# Substitutions in a minibinder against Alba

The target is the DNA/RNA-binding protein Alba from Thermoprotei.

Target sequence: MGEESKITIGNKPLIDYIVSLAILFNQGIRRIIIRGSGDKISKAIAVYNALKERMGDAVKLNDVRIGSENRRGRMVSYIEIVVEKVL

Starting minibinder sequence: SPEEVASEAMDVVESVLERRIEEAAAKGSEDYSNLKALPASFDEGVPRGLREYVRRNGAKELRRKLRELEEAKSGREVIEIAADIMFLALRASP

Modelled complex:
Amino acid sequence: MGEESKITIGNKPLIDYIVSLAILFNQGIRRIIIRGSGDKISKAIAVYNALKERMGDAVKLNDVRIGSENRRGRMVSYIEIVVEKVL
Amino acid sequence: SPEEVASEAMDVVESVLERRIEEAAAKGSEDYSNLKALPASFDEGVPRGLREYVRRNGAKELRRKLRELEEAKSGREVIEIAADIMFLALRASP
Repeated sequence: MGEESKITIGNKPLIDYIVSLAILFNQGIRRIIIRGSGDKISKAIAVYNALKERMGDAVKLNDVRIGSENRRGRMVSYIEIVVEKVL
Repeated sequence: SPEEVASEAMDVVESVLERRIEEAAAKGSEDYSNLKALPASFDEGVPRGLREYVRRNGAKELRRKLRELEEAKSGREVIEIAADIMFLALRASP
């Protein structure tokens, strides 16, 4: 089964998510989903861009998923950015 | 040798993190949780990746990062530089 993990983007500083990504990859997780909803969609993309800047060709963008979820009676858009450490 | 450079790097990282974790705890710093999480992440995979990095690229950039880490002025800088060192190892790991 996959060494796969999900990071949901919230109000922490950008660097905190970058550190979490590094930790997960160092632990042997190969696939990570960066998820952002509503006003966090652009931040999820920023986290991906910062990761790509640091890892270059050592990380691959596997998929980008877009949808909506019901949150307290409102539909909220989301993005899931699927990345994988390349061997 | 790559083994000696990687060992030196781990000693520097551990020393700086230990000091900054103690400082962050004493001050109630926002950086404490990330600083405290970092030592466990510098386990067997990072030294191995750093050996490979140095074998392929030489020690120059890693030694520069270690100097930056020792000279850092804040817990935030330490977190960023430590992450950069982890990424050097990650990029070199298969």

All structures and binding outcomes described here are computed predictions, and none comes from an assay.

## E80->R and L90->F

The first mutant combines E80->R with L90->F and is predicted to be damaging relative to the starting design, the initial baseline. Both positions lie on the binder's fifth helix. In the baseline, E80 rests against target I15, while L90 nestles among target A22, F25, N26, M55 and K85 and hydrogen-bonds to K85 through the backbone.

The mutant cannot be placed reliably on the target, so its contacts are unknown. A rigid phenyl ring may not fit the leucine's site, or the charge reversal at 80 may be unfavorable.

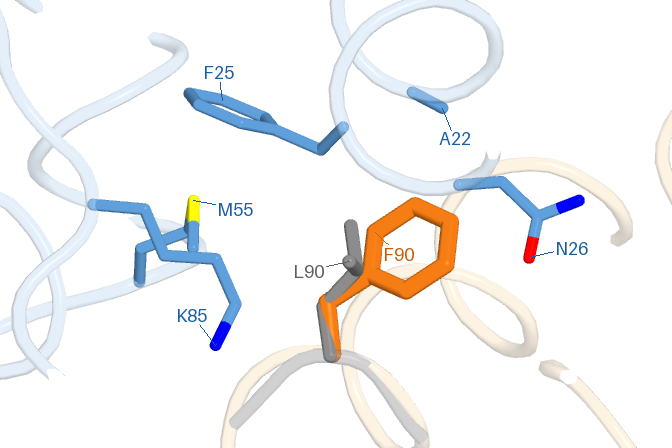
L90->F beside target A22, F25, N26, M55 and K85, with the old side chain in gray, the new one in orange and target residues in blue. In every panel, a dashed line is a polar contact in that particular model; a bond that most other predictions lack is treated as absent in the text.

## R76->Q and F87->M

Pairing R76->Q with F87->M is also predicted to be damaging. On the fifth helix, R76 lies against target I15 and forms a salt bridge with target D16. The neutral glutamine loses that bridge and only grazes I15.

Binder F87 contacts target I18, A22, L51, R54 and M55, a largely nonpolar patch. Methionine keeps most of these neighbors but no longer reaches L51, suggesting that a slim chain fills the site less well than a ring. A new hydrogen bond from binder D43 to target N26 does not rescue the pair.

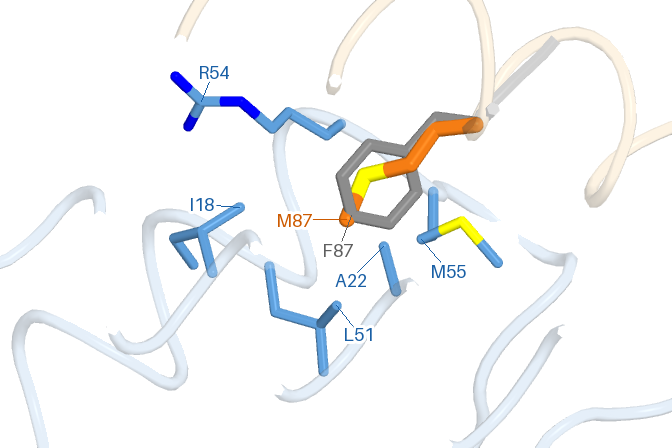
F87->M with target I18, A22, L51, R54 and M55.

## A83->Q and F87->W

Together, A83->Q and F87->W are predicted to be severely damaging. Binder A83, a helical turn from F87, only brushes target V19 in the baseline. The mutant enlarges both side chains, putting a polar amide near that valine and a bulky indole in the phenylalanine's patch. No dependable binding arrangement emerges. Crowding and burial of the amide are both plausible causes.

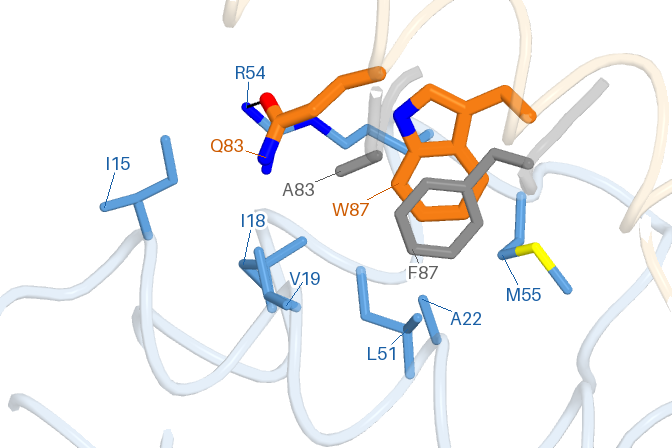
A83->Q and F87->W with target I15, I18, V19, A22, L51, R54 and M55.

## R76->P and A83->T

The mutant carrying R76->P and A83->T is predicted to be tolerated, leaving the baseline in place. Proline gives up the arginine's contacts with target I15 and D16, while threonine sits more fully against target V19 than alanine does. Binder S41 gains a backbone hydrogen bond to target N26, and binder L90 loses its packing against target K85. Either the gains offset the losses or none of them matters much.

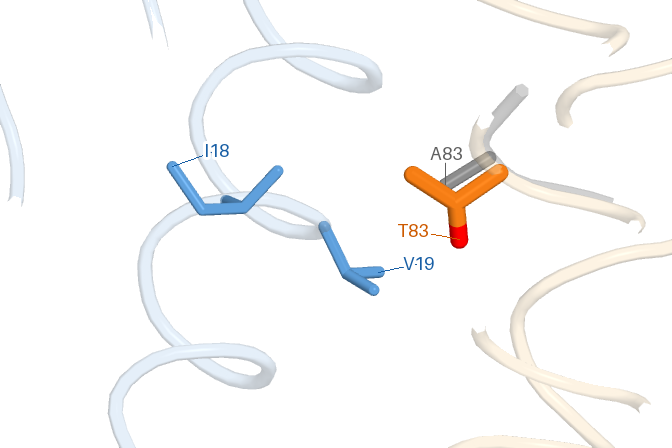
A83->T with target I18 and V19.

## F87->W and P94->V

A damaging outcome is predicted for F87->W with P94->V. The binder's terminal P94 only skims target R30, K85 and L87, whereas binder F87 is closely engaged with the patch around target L51 and M55. Again the complex cannot be modelled with confidence. Tryptophan is common to this mutant and the A83->Q pair, which suggests it is too large for the site, though it is never tested alone.

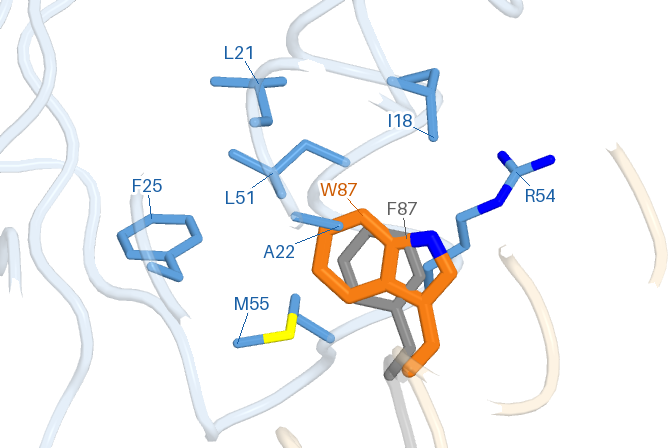
F87->W with target I18, L21, A22, F25, L51, R54 and M55.

## R76->S and L90->M

R76->S with L90->M is predicted to be damaging. The short serine holds on to neither target I15 nor D16. Methionine retains the leucine's contacts with target A22, F25, N26 and K85, including the backbone hydrogen bond, but loses target M55. Binder E80 gains a salt bridge to target R54. Leucine's branched shape may suit this site better, although the serine could share the blame.

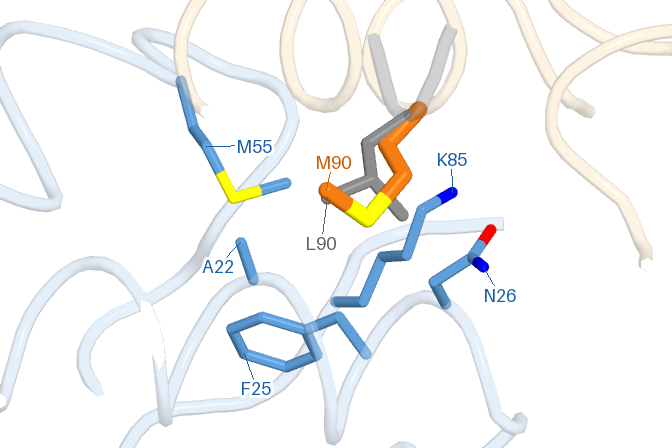
L90->M with target A22, F25, N26, M55 and K85.

## R76->L

On its own, R76->L is predicted to be tolerated. Leucine cannot form the salt bridge to target D16 and makes only glancing contact with target I15, yet the design fares about the same. The arginine's interactions therefore appear dispensable. This points suspicion toward F87->M and L90->M in the earlier pairs, without isolating either.

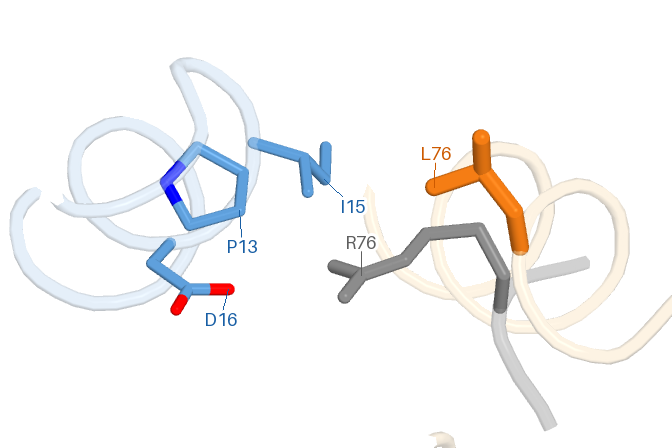
R76->L with target P13, I15 and D16.

## R76->K

The conservative substitution R76->K is likewise predicted to be tolerated. Lysine keeps the positive charge but forms no lasting contact with target I15 or D16. Elsewhere, binder R91 settles against target R54 and binder L90 loses its packing with target K85. Since lysine and leucine fare alike, charge at 76 seems to contribute little.

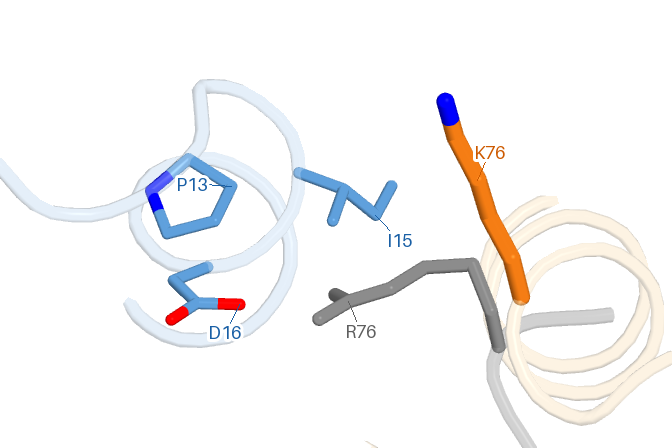
R76->K with target P13, I15 and D16.

## R76->K and M86->I

Combining R76->K with M86->I is predicted to be tolerated, and neither is adopted. Lysine is again disengaged. On the fifth helix, M86 lies against target A22, which the shorter, branched isoleucine only just reaches. Binder L90 also loses contact with A22, and binder S41 trades its contact with target I23 for a backbone hydrogen bond to target N26. Close packing at 86 appears not to be essential.

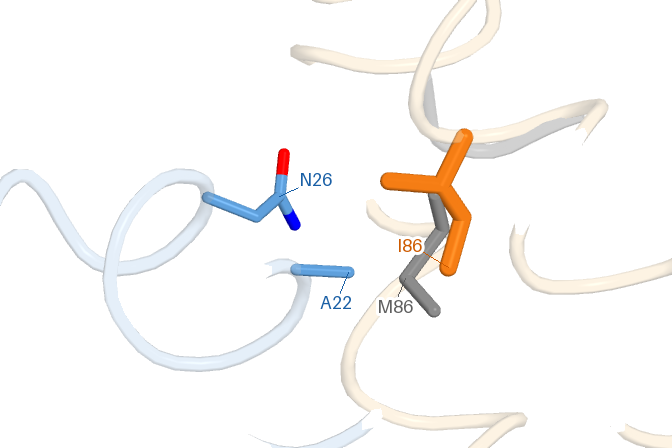
M86->I with target A22 and N26.

## A83->L

The single substitution A83->L is predicted to be advantageous, and this mutant becomes the baseline. Where alanine hardly reaches target V19, leucine fits against target I15, I18 and V19. These aliphatic residues lie on one face of a target helix, and the likely benefit is that leucine fills space the alanine leaves open, burying more nonpolar surface.

Other contacts adjust as well. Binder N34 now lies against target D16 and V19, and binder R91 reaches target A58, while binder S41 loses target I23.

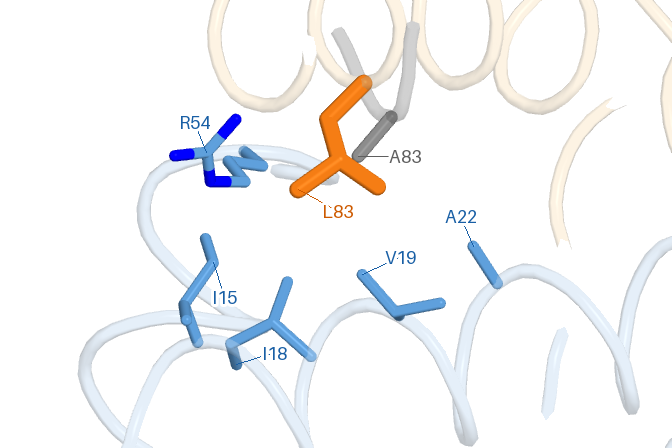
A83->L with target I15, I18, V19, A22 and R54.

## L83->F and F87->T

Against the new baseline, L83->F with F87->T is predicted to be highly damaging, and the model finds no trustworthy placement for the binder. The pair puts a rigid ring where leucine fits against target I15, I18 and V19, and leaves a small polar side chain to cover the patch around target L51 and M55. Overfilling one site and underfilling the other could each explain the result.

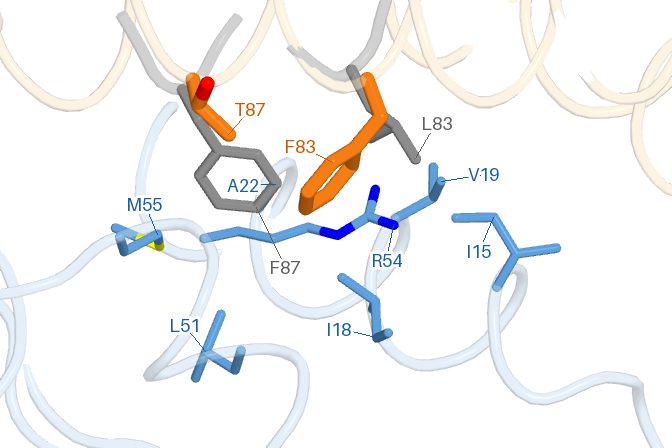
L83->F and F87->T with target I15, I18, V19, A22, L51, R54 and M55.

## I79->M and R91->M

The prediction for I79->M with R91->M is strongly damaging. Both sit on the fifth helix. In the baseline, I79 rests against target I15, a contact that methionine fails to maintain. R91 lies across target M55 and A58 and hydrogen-bonds to the M55 backbone. Its replacement still contacts M55 but loses both A58 and the hydrogen bond. Binder N34 also loses its packing against target D16.

The two positions flank the hydrophobic core of the interface, so loosening both ends may account for the large drop. Their separate shares are unknown.

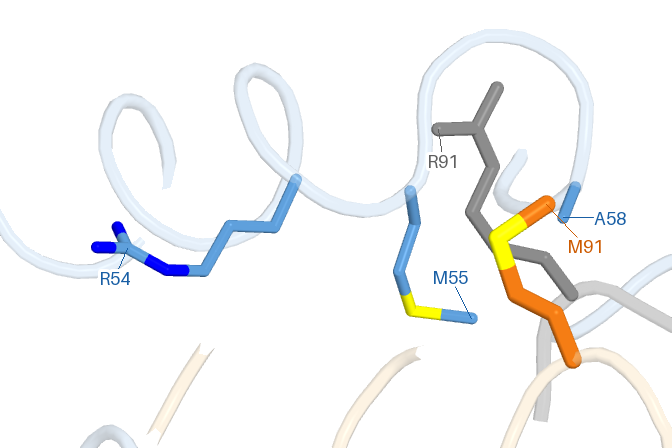
R91->M with target R54, M55 and A58.

## E44->R and S93->H

E44->R and S93->H are predicted to be tolerated together, and the baseline stands. On the binder's third helix, E44 lightly touches target N26 and Q27, while arginine lies more firmly against Q27. In the binder's terminal loop, histidine preserves the serine's backbone hydrogen bond to target K85, as is reasonable for an interaction that uses the main chain.

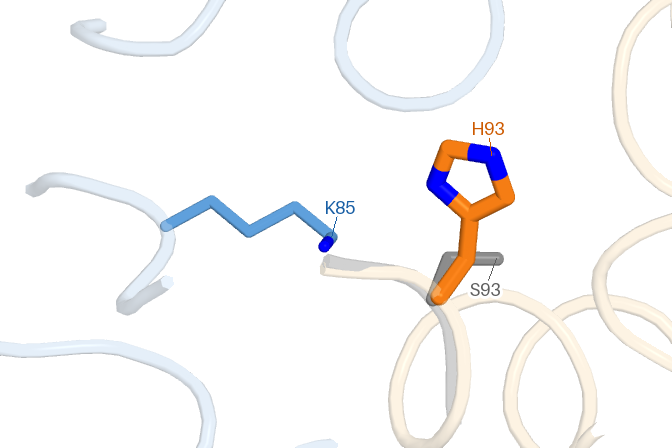
S93->H with target K85.

## G45->N and P47->R

An advantageous result is predicted for G45->N with P47->R, and both are carried forward. The positions belong to the binder's third helix. G45 is only fleetingly close to target N26, whereas asparagine hydrogen-bonds to that residue's backbone. Binder D43 also gains a hydrogen bond to N26, while binder L90 loses its packing against target K85.

Neither proline nor arginine at 47 engages the target consistently. The added polar contacts offer a plausible explanation, but replacing glycine and proline could also change the local backbone, so neither substitution can take sole credit.

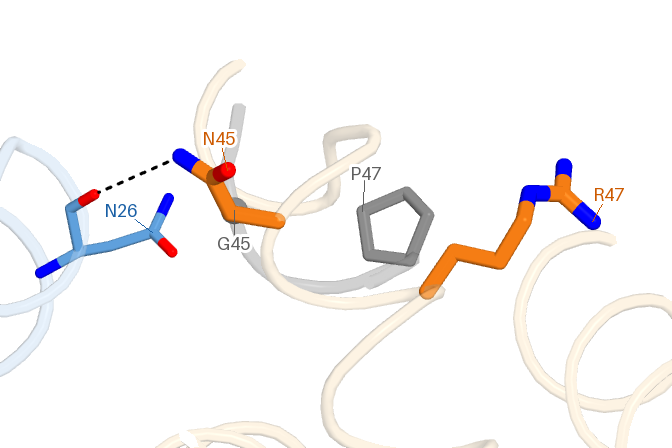
G45->N and P47->R with target N26.

## M86->F

M86->F alone is predicted to be damaging. Phenylalanine contacts target A22 and N26, just as methionine does in this baseline, and binder L90 even gains contact with target M55. These contacts do not explain the decline. Given that isoleucine is tolerated here on an earlier baseline, the ring may simply be too bulky or rigid.

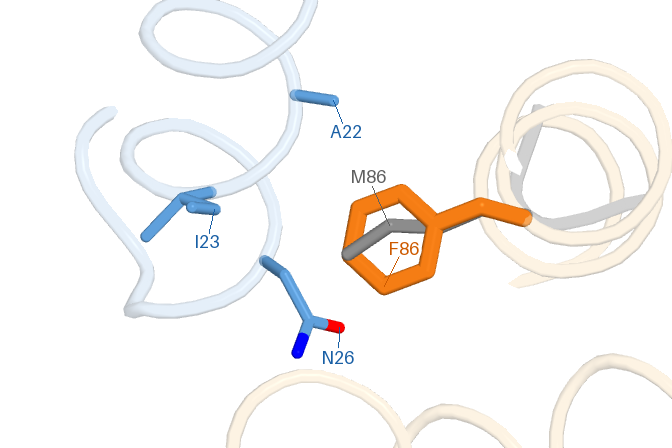
M86->F with target A22, I23 and N26.

## L90->R

By itself, L90->R is predicted to be severely damaging. Arginine hydrogen-bonds to target N26 and lies against N26 and K85, but it gives up the leucine's contacts with target A22 and F25 and the backbone hydrogen bond to K85.

The disruption spreads. Binder N45 loses its hydrogen bond to the target N26 backbone, binder E80 its salt bridge to target R54, and binder F87 its contact with target L51, although binder S41 gains contact with N26. A long, charged side chain probably cannot settle into this nonpolar site and unsettles the surrounding interface.

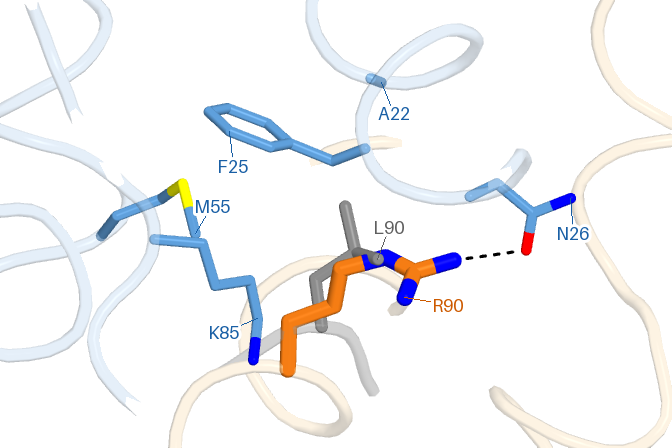
L90->R with target A22, F25, N26, M55 and K85.

## E3->D and P39->Y

The mutant with E3->D and P39->Y is predicted to be advantageous, and both substitutions are kept. Position 3 is on the binder's first helix and position 39 on its second, and neither has a persistent contact with the target before or after. Binder L90 regains its packing against target K85, while binder N34 loses its packing against target D16.

These small shifts do not account for the gain. Removing a proline may favor a more regular second helix, but that is an inference, and the substitutions are not tested separately.

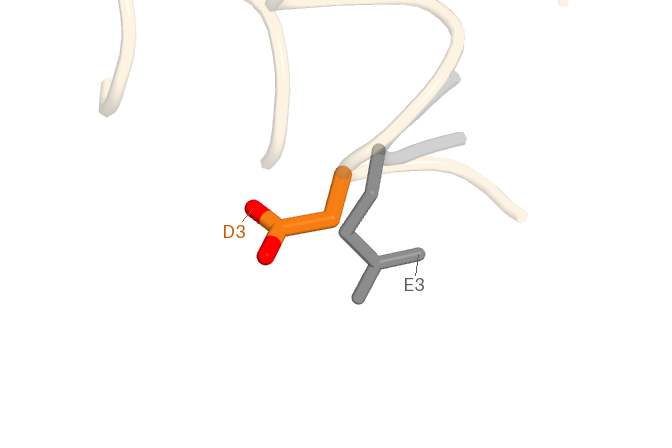
E3->D, with no target residue near enough to be drawn.

## The resulting design

The best design overall carries E3->D, P39->Y, G45->N, P47->R and A83->L. It is predicted to be far better than the starting design, with a confidently modelled interface.

Final sequence: SPDEVASEAMDVVESVLERRIEEAAAKGSEDYSNLKALYASFDENVRRGLREYVRRNGAKELRRKLRELEEAKSGREVIEIALDIMFLALRASP

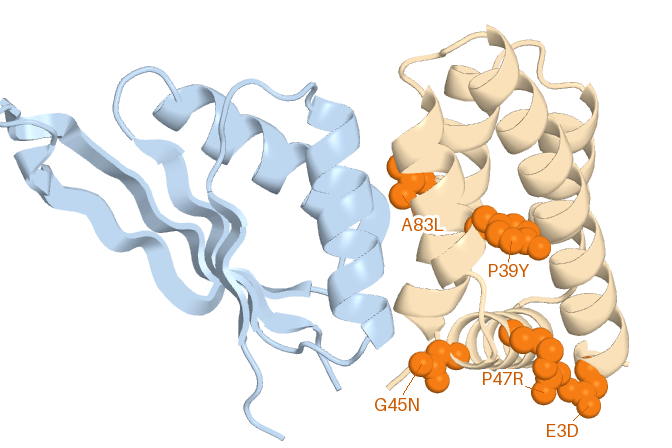
The whole final complex, with the target in pale blue, the binder in pale orange and side chains that differ from the start as orange spheres.

## What Alba wants from a binder

The predictions favor a helix that lays well-fitted hydrophobic side chains along the target. Binder L83 covers target I15, I18 and V19, binder F87 reaches target L51 and M55, and binder L90 sits against target A22 and F25. Leucine at 83 is the only gain traced to a single substitution, and arginine at 90 is the largest loss so traced. Every mutant that replaces F87 or L90 fares worse, although most carry a second change. Binder I79 and R91 are also worth retaining, since replacing them together is very costly.

Around this core, the favored design uses polar partners. Binder E80 and D84 form salt bridges with target R54, and binder N34 hydrogen-bonds to target D16. Binder S41, D43 and N45 hydrogen-bond to target N26, while backbone hydrogen bonds link binder L90 and S93 to target K85 and binder P94 to target R30. Binder position 76 accepts varied side chains, and 44 and 93 also appear permissive.

The predictions argue against a charged residue at binder position 90 and against phenylalanine at 86, where methionine or isoleucine serves. With less certainty, they disfavor tryptophan or smaller side chains at 87, glutamine or phenylalanine at 83, and phenylalanine or methionine at 90.